User: The target is Thermotoga maritima ribonuclease HII: MGIDELYKKEFGIVAGVDEAGRGCLAGPVVAAAVVLEKEIEGINDSKQLSPAKRERLLDEIMEKAAVGIGIASPEEIDLYNIFNATKLAMNRALENLSVKPSFVLVDGKGIELSVPGTCLVKGDQKSKLIGAASIVAKVFRDRLMSEFHRMYPQFSFHKHKGYATKEHLNEIRKNGVLPIHRLSFEPVLELLTDDLLREFFEKGLISENRFERILNLLGARKSVVFRKERTNHNLPLF
The starting minibinder: MSKKIFKELAESDLDDPIPEDLAELLINNKAIIVGISSKEFNAIVKAFLKKDKKKLKKLFKKLAKK
Every structure and binding verdict here comes from prediction, not measurement.

In binder helix 2, I18 touches target E147 and P19 has no steady contact; in helix 4, V45 meets target I69 and F140. Is predicted binding worse or better with I18M+P19M+V45A?

Model: Far better, making this the current lead. A45 keeps both contacts, M18 has none, M19 grazes target E147, and binder D16 gains a salt bridge to target R150. Replacing proline may settle helix 2, but no substitution can be credited individually.

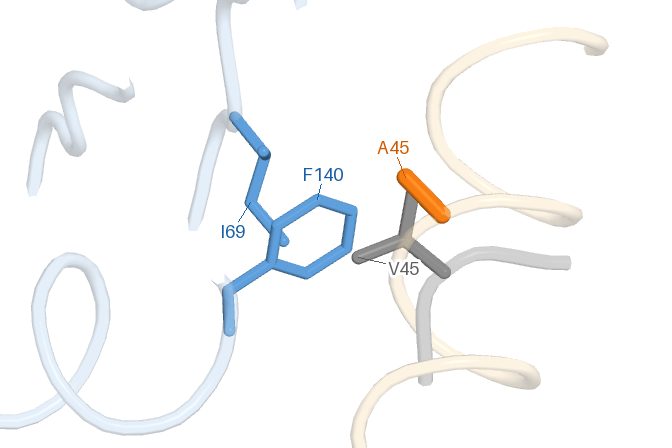
V45A beside target I69 and F140, with the old side chain gray, the new orange and target residues blue. The close-ups each come from a single predicted structure, whose polar contacts are dashed; some don't hold up in repeat predictions, and the text doesn't count them.

User: Binder E20, in helix 2, touches target M151 and pairs with R150, near like-charged E147. How would you categorise E20M?

Model: Affinity-neutral as predicted, so the lead stays. Methionine still touches R150 and M151. Relief from repulsion may offset the loss of binder E20's and D16's salt bridges.

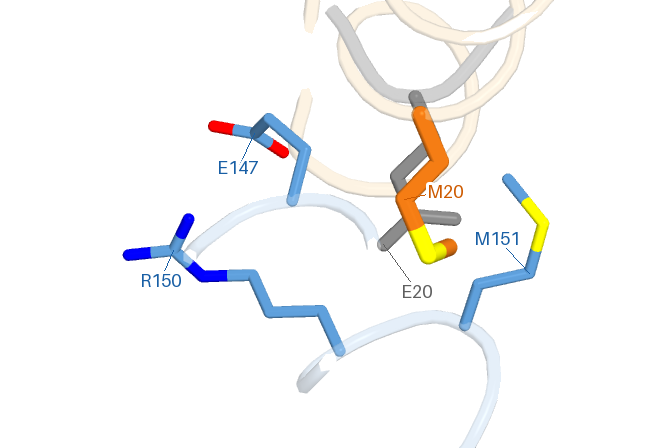
E20M with target E147, R150 and M151.

User: Binder loop residue K51 lies against target R143, also positive. Does K51Q tighten or loosen binding?

Model: It tightens it, by the look of the prediction, and becomes the current lead. Glutamine keeps the contact, presumably without the repulsion.

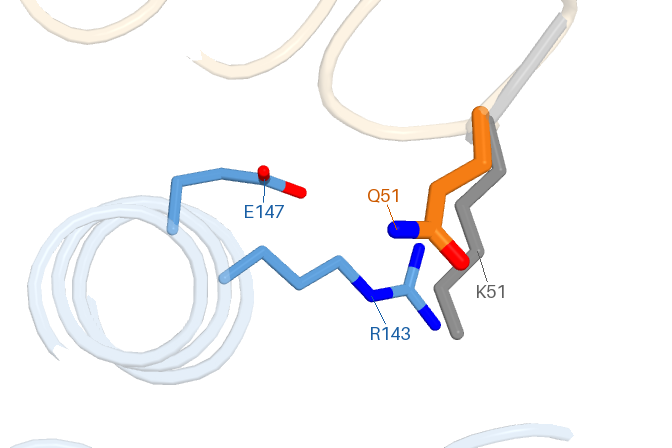
K51Q with target R143 and E147.

User: In helix 4, F48 touches target F140, R143, L144 and E147, while L49 meets target L58, M62, V139 and F140. Q51 touches target R143. Would F48D+L49S+Q51L disrupt binding?

Model: Yes, predicted binding is severely disrupted, and no reliable pose emerges. Small polar side chains probably cannot cover this largely hydrophobic patch.

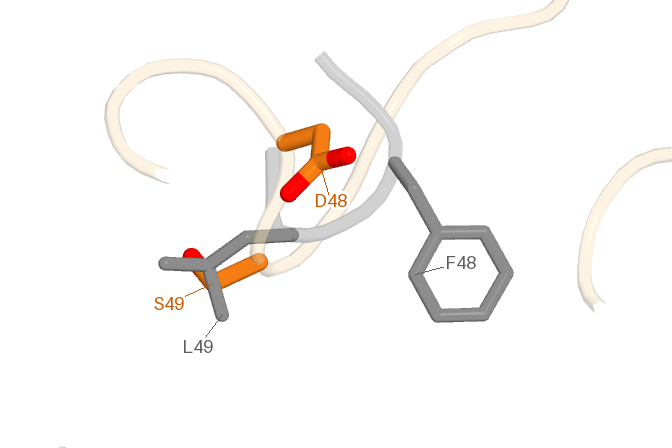
L49S and F48D, with the old binder overlaid on the new pose and no target residue close enough to draw.

User: In helix 2, L26 touches target I71 and L144, while N28 has no steady partner. A45 faces target I69 and F140. Is L26T+N28Q+A45Y a help, a hindrance or neither?

Model: A large predicted hindrance. T26 loses L144, Q28 stays free, and Y45 adds I71. Lost hydrophobic cover or tyrosine's bulk could be responsible.

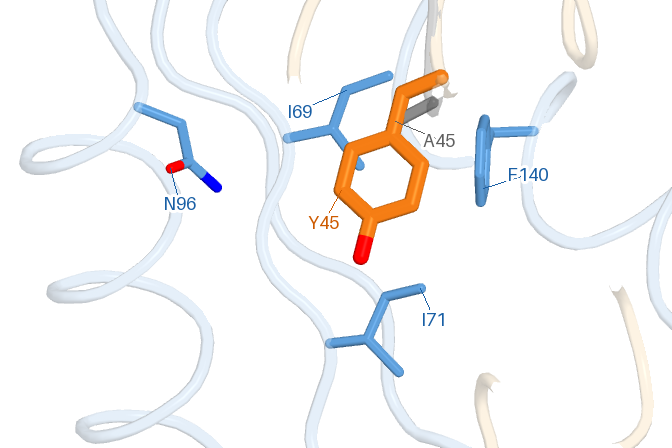
A45Y with target I69, I71, N96 and F140.

User: In helix 2, E24 touches target M151, and I27 meets target P28, F148 and I180. In helix 4, S38 hydrogen-bonds to target N96. Does E24D+I27A+S38K retain less affinity than the current lead?

Model: No, predicted affinity is about the same, and the lead stays. D24 only grazes the target and A27 loses I180, while K38 trades N96 for a possibly compensating salt bridge to target E95.

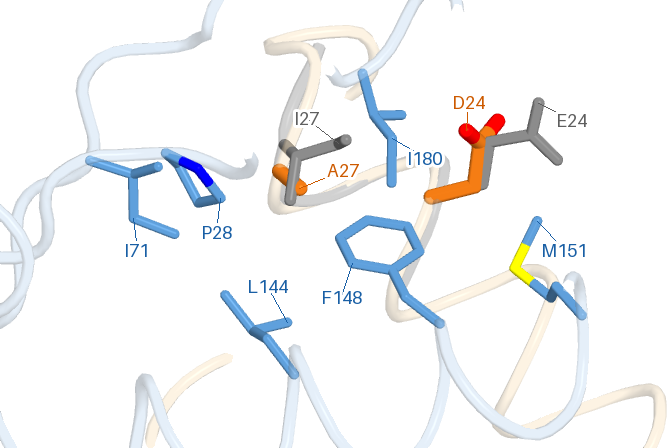
I27A and E24D with target P28, F148, M151 and I180.

User: In helix 4, N42 hydrogen-bonds to the target backbone at V67, I69 and N96. Is binding worse or better with N42F?

Model: Far worse, as modelled. The ring touches target M62 and V67 but cannot make those hydrogen bonds, which likely explains the drop.

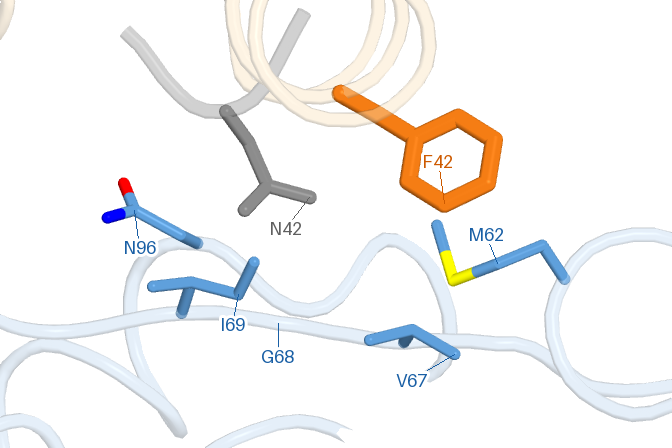
N42F with target M62, V67, I69 and N96.

User: Binder E24 touches target M151, I27 the patch around target F148, and A45 target I69 and F140. How would you categorise E24R+I27G+A45I?

Model: Strongly affinity-reducing in the prediction, with no trustworthy pose. Glycine may destabilise helix 2, or isoleucine may crowd the interface.

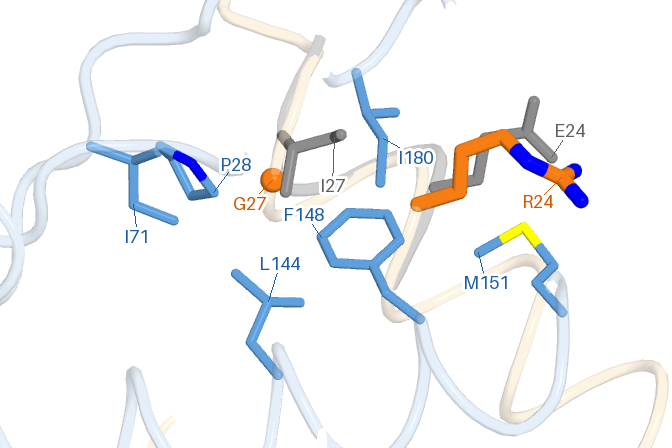
I27G and E24R with target P28, F148, M151 and I180.

User: In helix 3, K30 just brushes target E76. Does K30D tighten or loosen binding?

Model: Seemingly neither, as computed, so the lead stays. D30 has no steady contact, suggesting that charge matters little here.

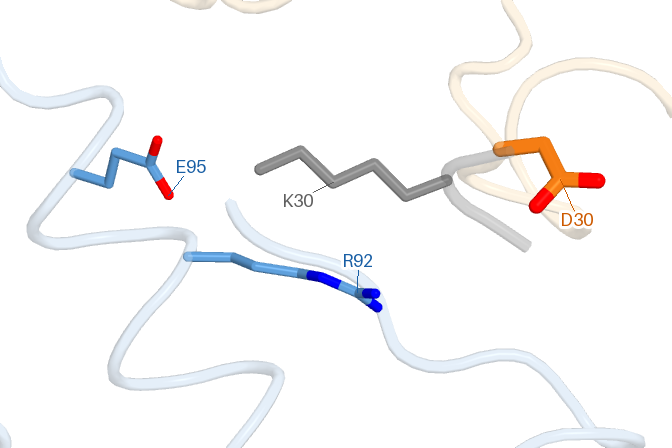
K30D with target R92 and E95.

User: Binder E24 and I27 meet target M151, P28, F148 and I180, while Q51 touches target R143. Does E24D+I27A+Q51K retain less affinity than the current lead?

Model: Yes, it is predicted to retain less. D24 makes only glancing contacts, A27 loses I180, and K51 returns positive charge beside R143. Given the earlier K51Q result, repulsion is the likeliest cause.

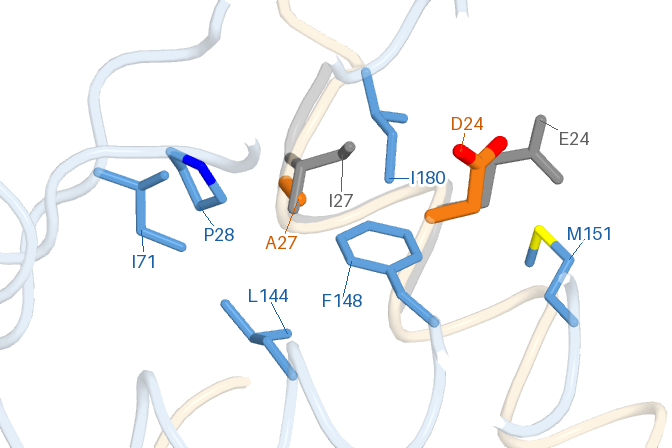
I27A and E24D beside target P28, F148, M151 and I180.

User: L9, in helix 1, has no steady contact, K30 brushes target E76, and F48 rests against target F140, R143, L144 and E147. Would L9I+K30Q+F48W disrupt binding?

Model: Yes, modelled binding weakens. I9 and Q30 have no steady partners, W48 loses E147, and binder L26 loses L144. The larger ring may disturb neighbouring packing, though its effect is not isolated.

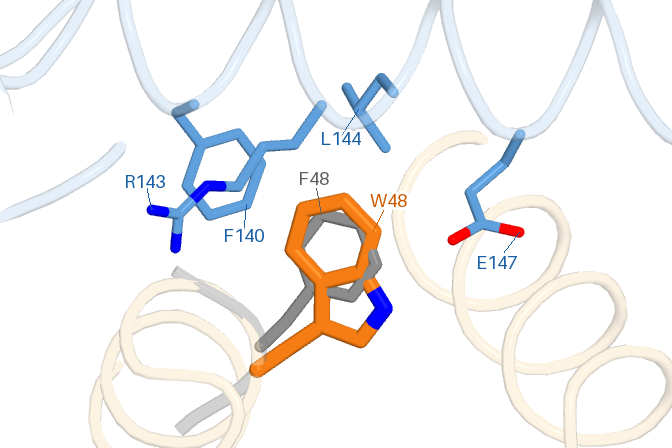
F48W with target F140, R143, L144 and E147.

User: Along helix 4, A45 and F48 share target F140, and K46 touches target M62. What is your verdict on A45F+K46V+F48I: help, hindrance or neither?

Model: A large predicted hindrance, leaving no dependable pose. Adding bulk at 45 while removing the ring at 48 plausibly spoils the helix's fit.

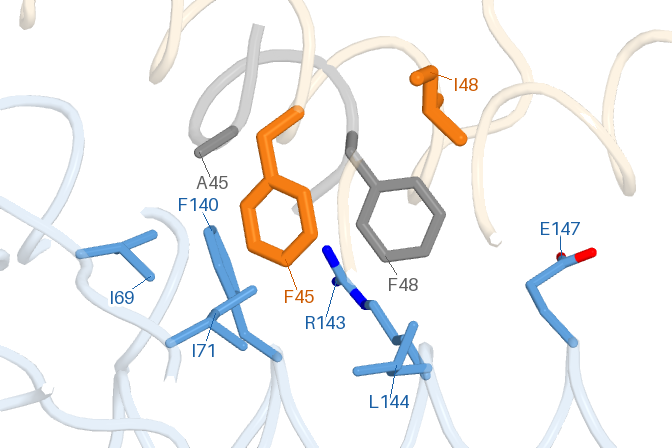
A45F and F48I with target I69, F140, R143 and L144.

User: Binder M19 only grazes target E147. Is binding worse or better with M19A?

Model: Far worse, by prediction. A19 brushes target E147 and R150, so its own contacts do not explain this. Binder E20 loses its packing against R150, and A23 against E147, hinting that methionine helps position helix 2.

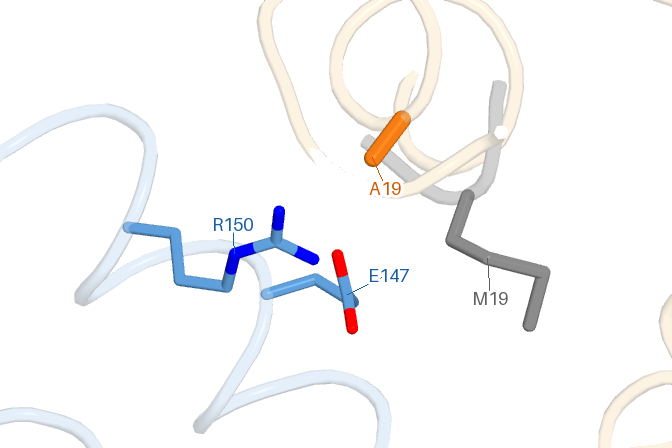
M19A with target E147 and R150.

User: K30 brushes target E76, F41 in helix 4 touches target I71, and N42 bonds to the target backbone. How would you categorise K30Y+F41L+N42L?

Model: Strongly affinity-reducing as computed, with no credible pose. Leucine cannot supply N42's side-chain hydrogen bonds, echoing N42F, though the other substitutions may contribute.

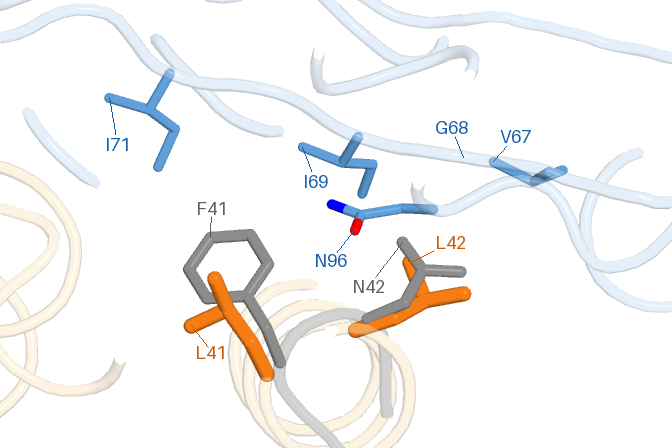
N42L and F41L with target V67, I69, I71 and N96.

User: E20 touches target R150 and M151, K30 brushes target E76, and N42 bonds to target V67, I69 and N96. Does E20Q+K30N+N42Q tighten or loosen binding?

Model: It loosens it, going by the prediction. Q20 bonds to R150's backbone, N30 is free, and Q42 keeps its backbone bond only to I69. Glutamine may be too long to reproduce asparagine's geometry.

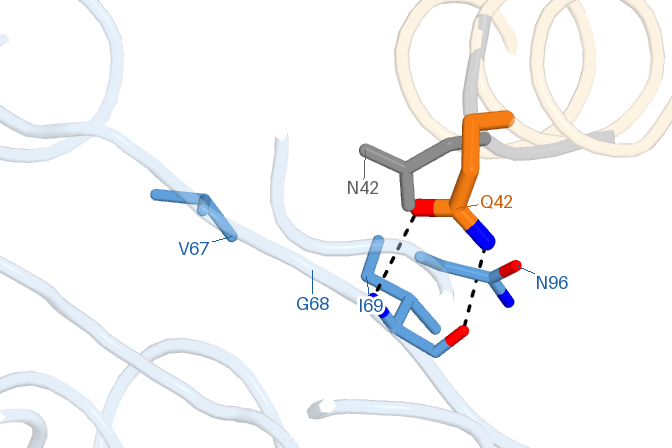
N42Q with target V67, G68, I69 and N96.

User: E20 sits against target R150 and M151 near E147, I27 meets target P28, F148 and I180, and K30 brushes target E76. Would E20M+I27A+K30L disrupt binding?

Model: No, it enhances predicted binding and becomes the current lead. M20 keeps R150 and M151 without repelling E147, A27 keeps P28 and F148, and L30 has no steady contact. Charge relief may help, but E20M alone is neutral in an earlier lead, so the contacts do not fully explain the gain.

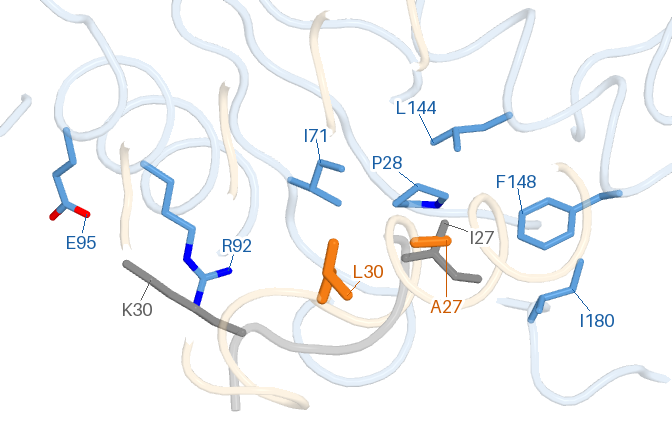
I27A and K30L with target P28, R92, E95, F148 and I180.

User: In helix 4, K50 touches target M62. Is K50M a help, a hindrance or neither?

Model: Neither, really, in the prediction, so the lead stays. M50 also reaches target L58 and D59, but these contacts apparently add little.

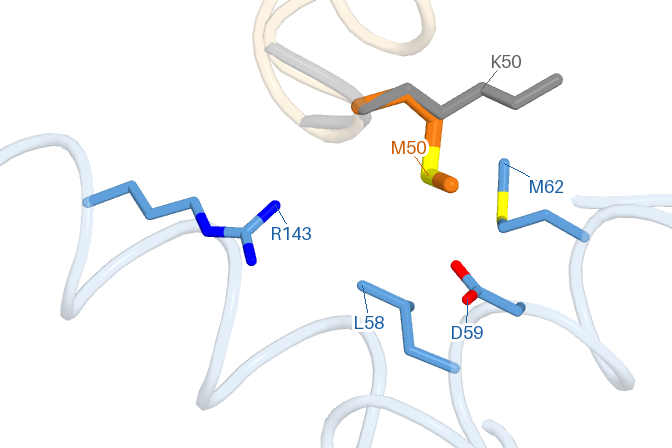
K50M with target L58, D59, M62 and R143.

User: Which design comes out best, and what does this target want?

Model: The variant carrying I18M+P19M+E20M+I27A+K30L+V45A+K51Q, predicted to bind far better than the start, with a confidently modelled interface: MSKKIFKELAESDLDDPMMMDLAELLANNLAIIVGISSKEFNAIAKAFLKQDKKKLKKLFKKLAKK

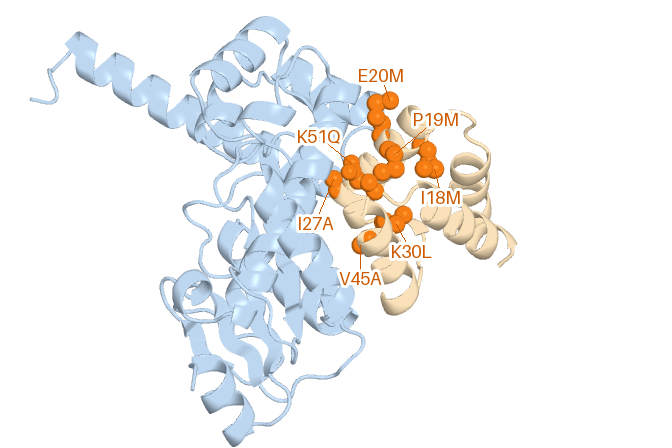
The final complex, with the target pale blue, the binder pale orange and side chains that differ from the start as orange spheres.

The predictions favor a hydrophobic face on binder helix 4, with F48 and L49 covering the target surface around M62, V139, F140 and L144, and a small alanine at 45 against target I69 and F140. Every variant that enlarges A45 or replaces F48 fares worse, though always alongside other substitutions. Position 42 calls for asparagine, whose short amide bonds to the target backbone.

On binder helix 2, they favor methionine at 19 despite its slight contact. D16 pairs with target R150, M20 rests against target R150 and M151, and L26 covers target L144, while alanine suffices at 27. Binder positions 30 and 50 look tolerant, and neutral glutamine suits 51.

The predictions argue against hydrophobic or longer side chains at 42, bulk at 45, small polar residues at 48 and 49, trimming 19 to alanine, and positive charge beside target R143.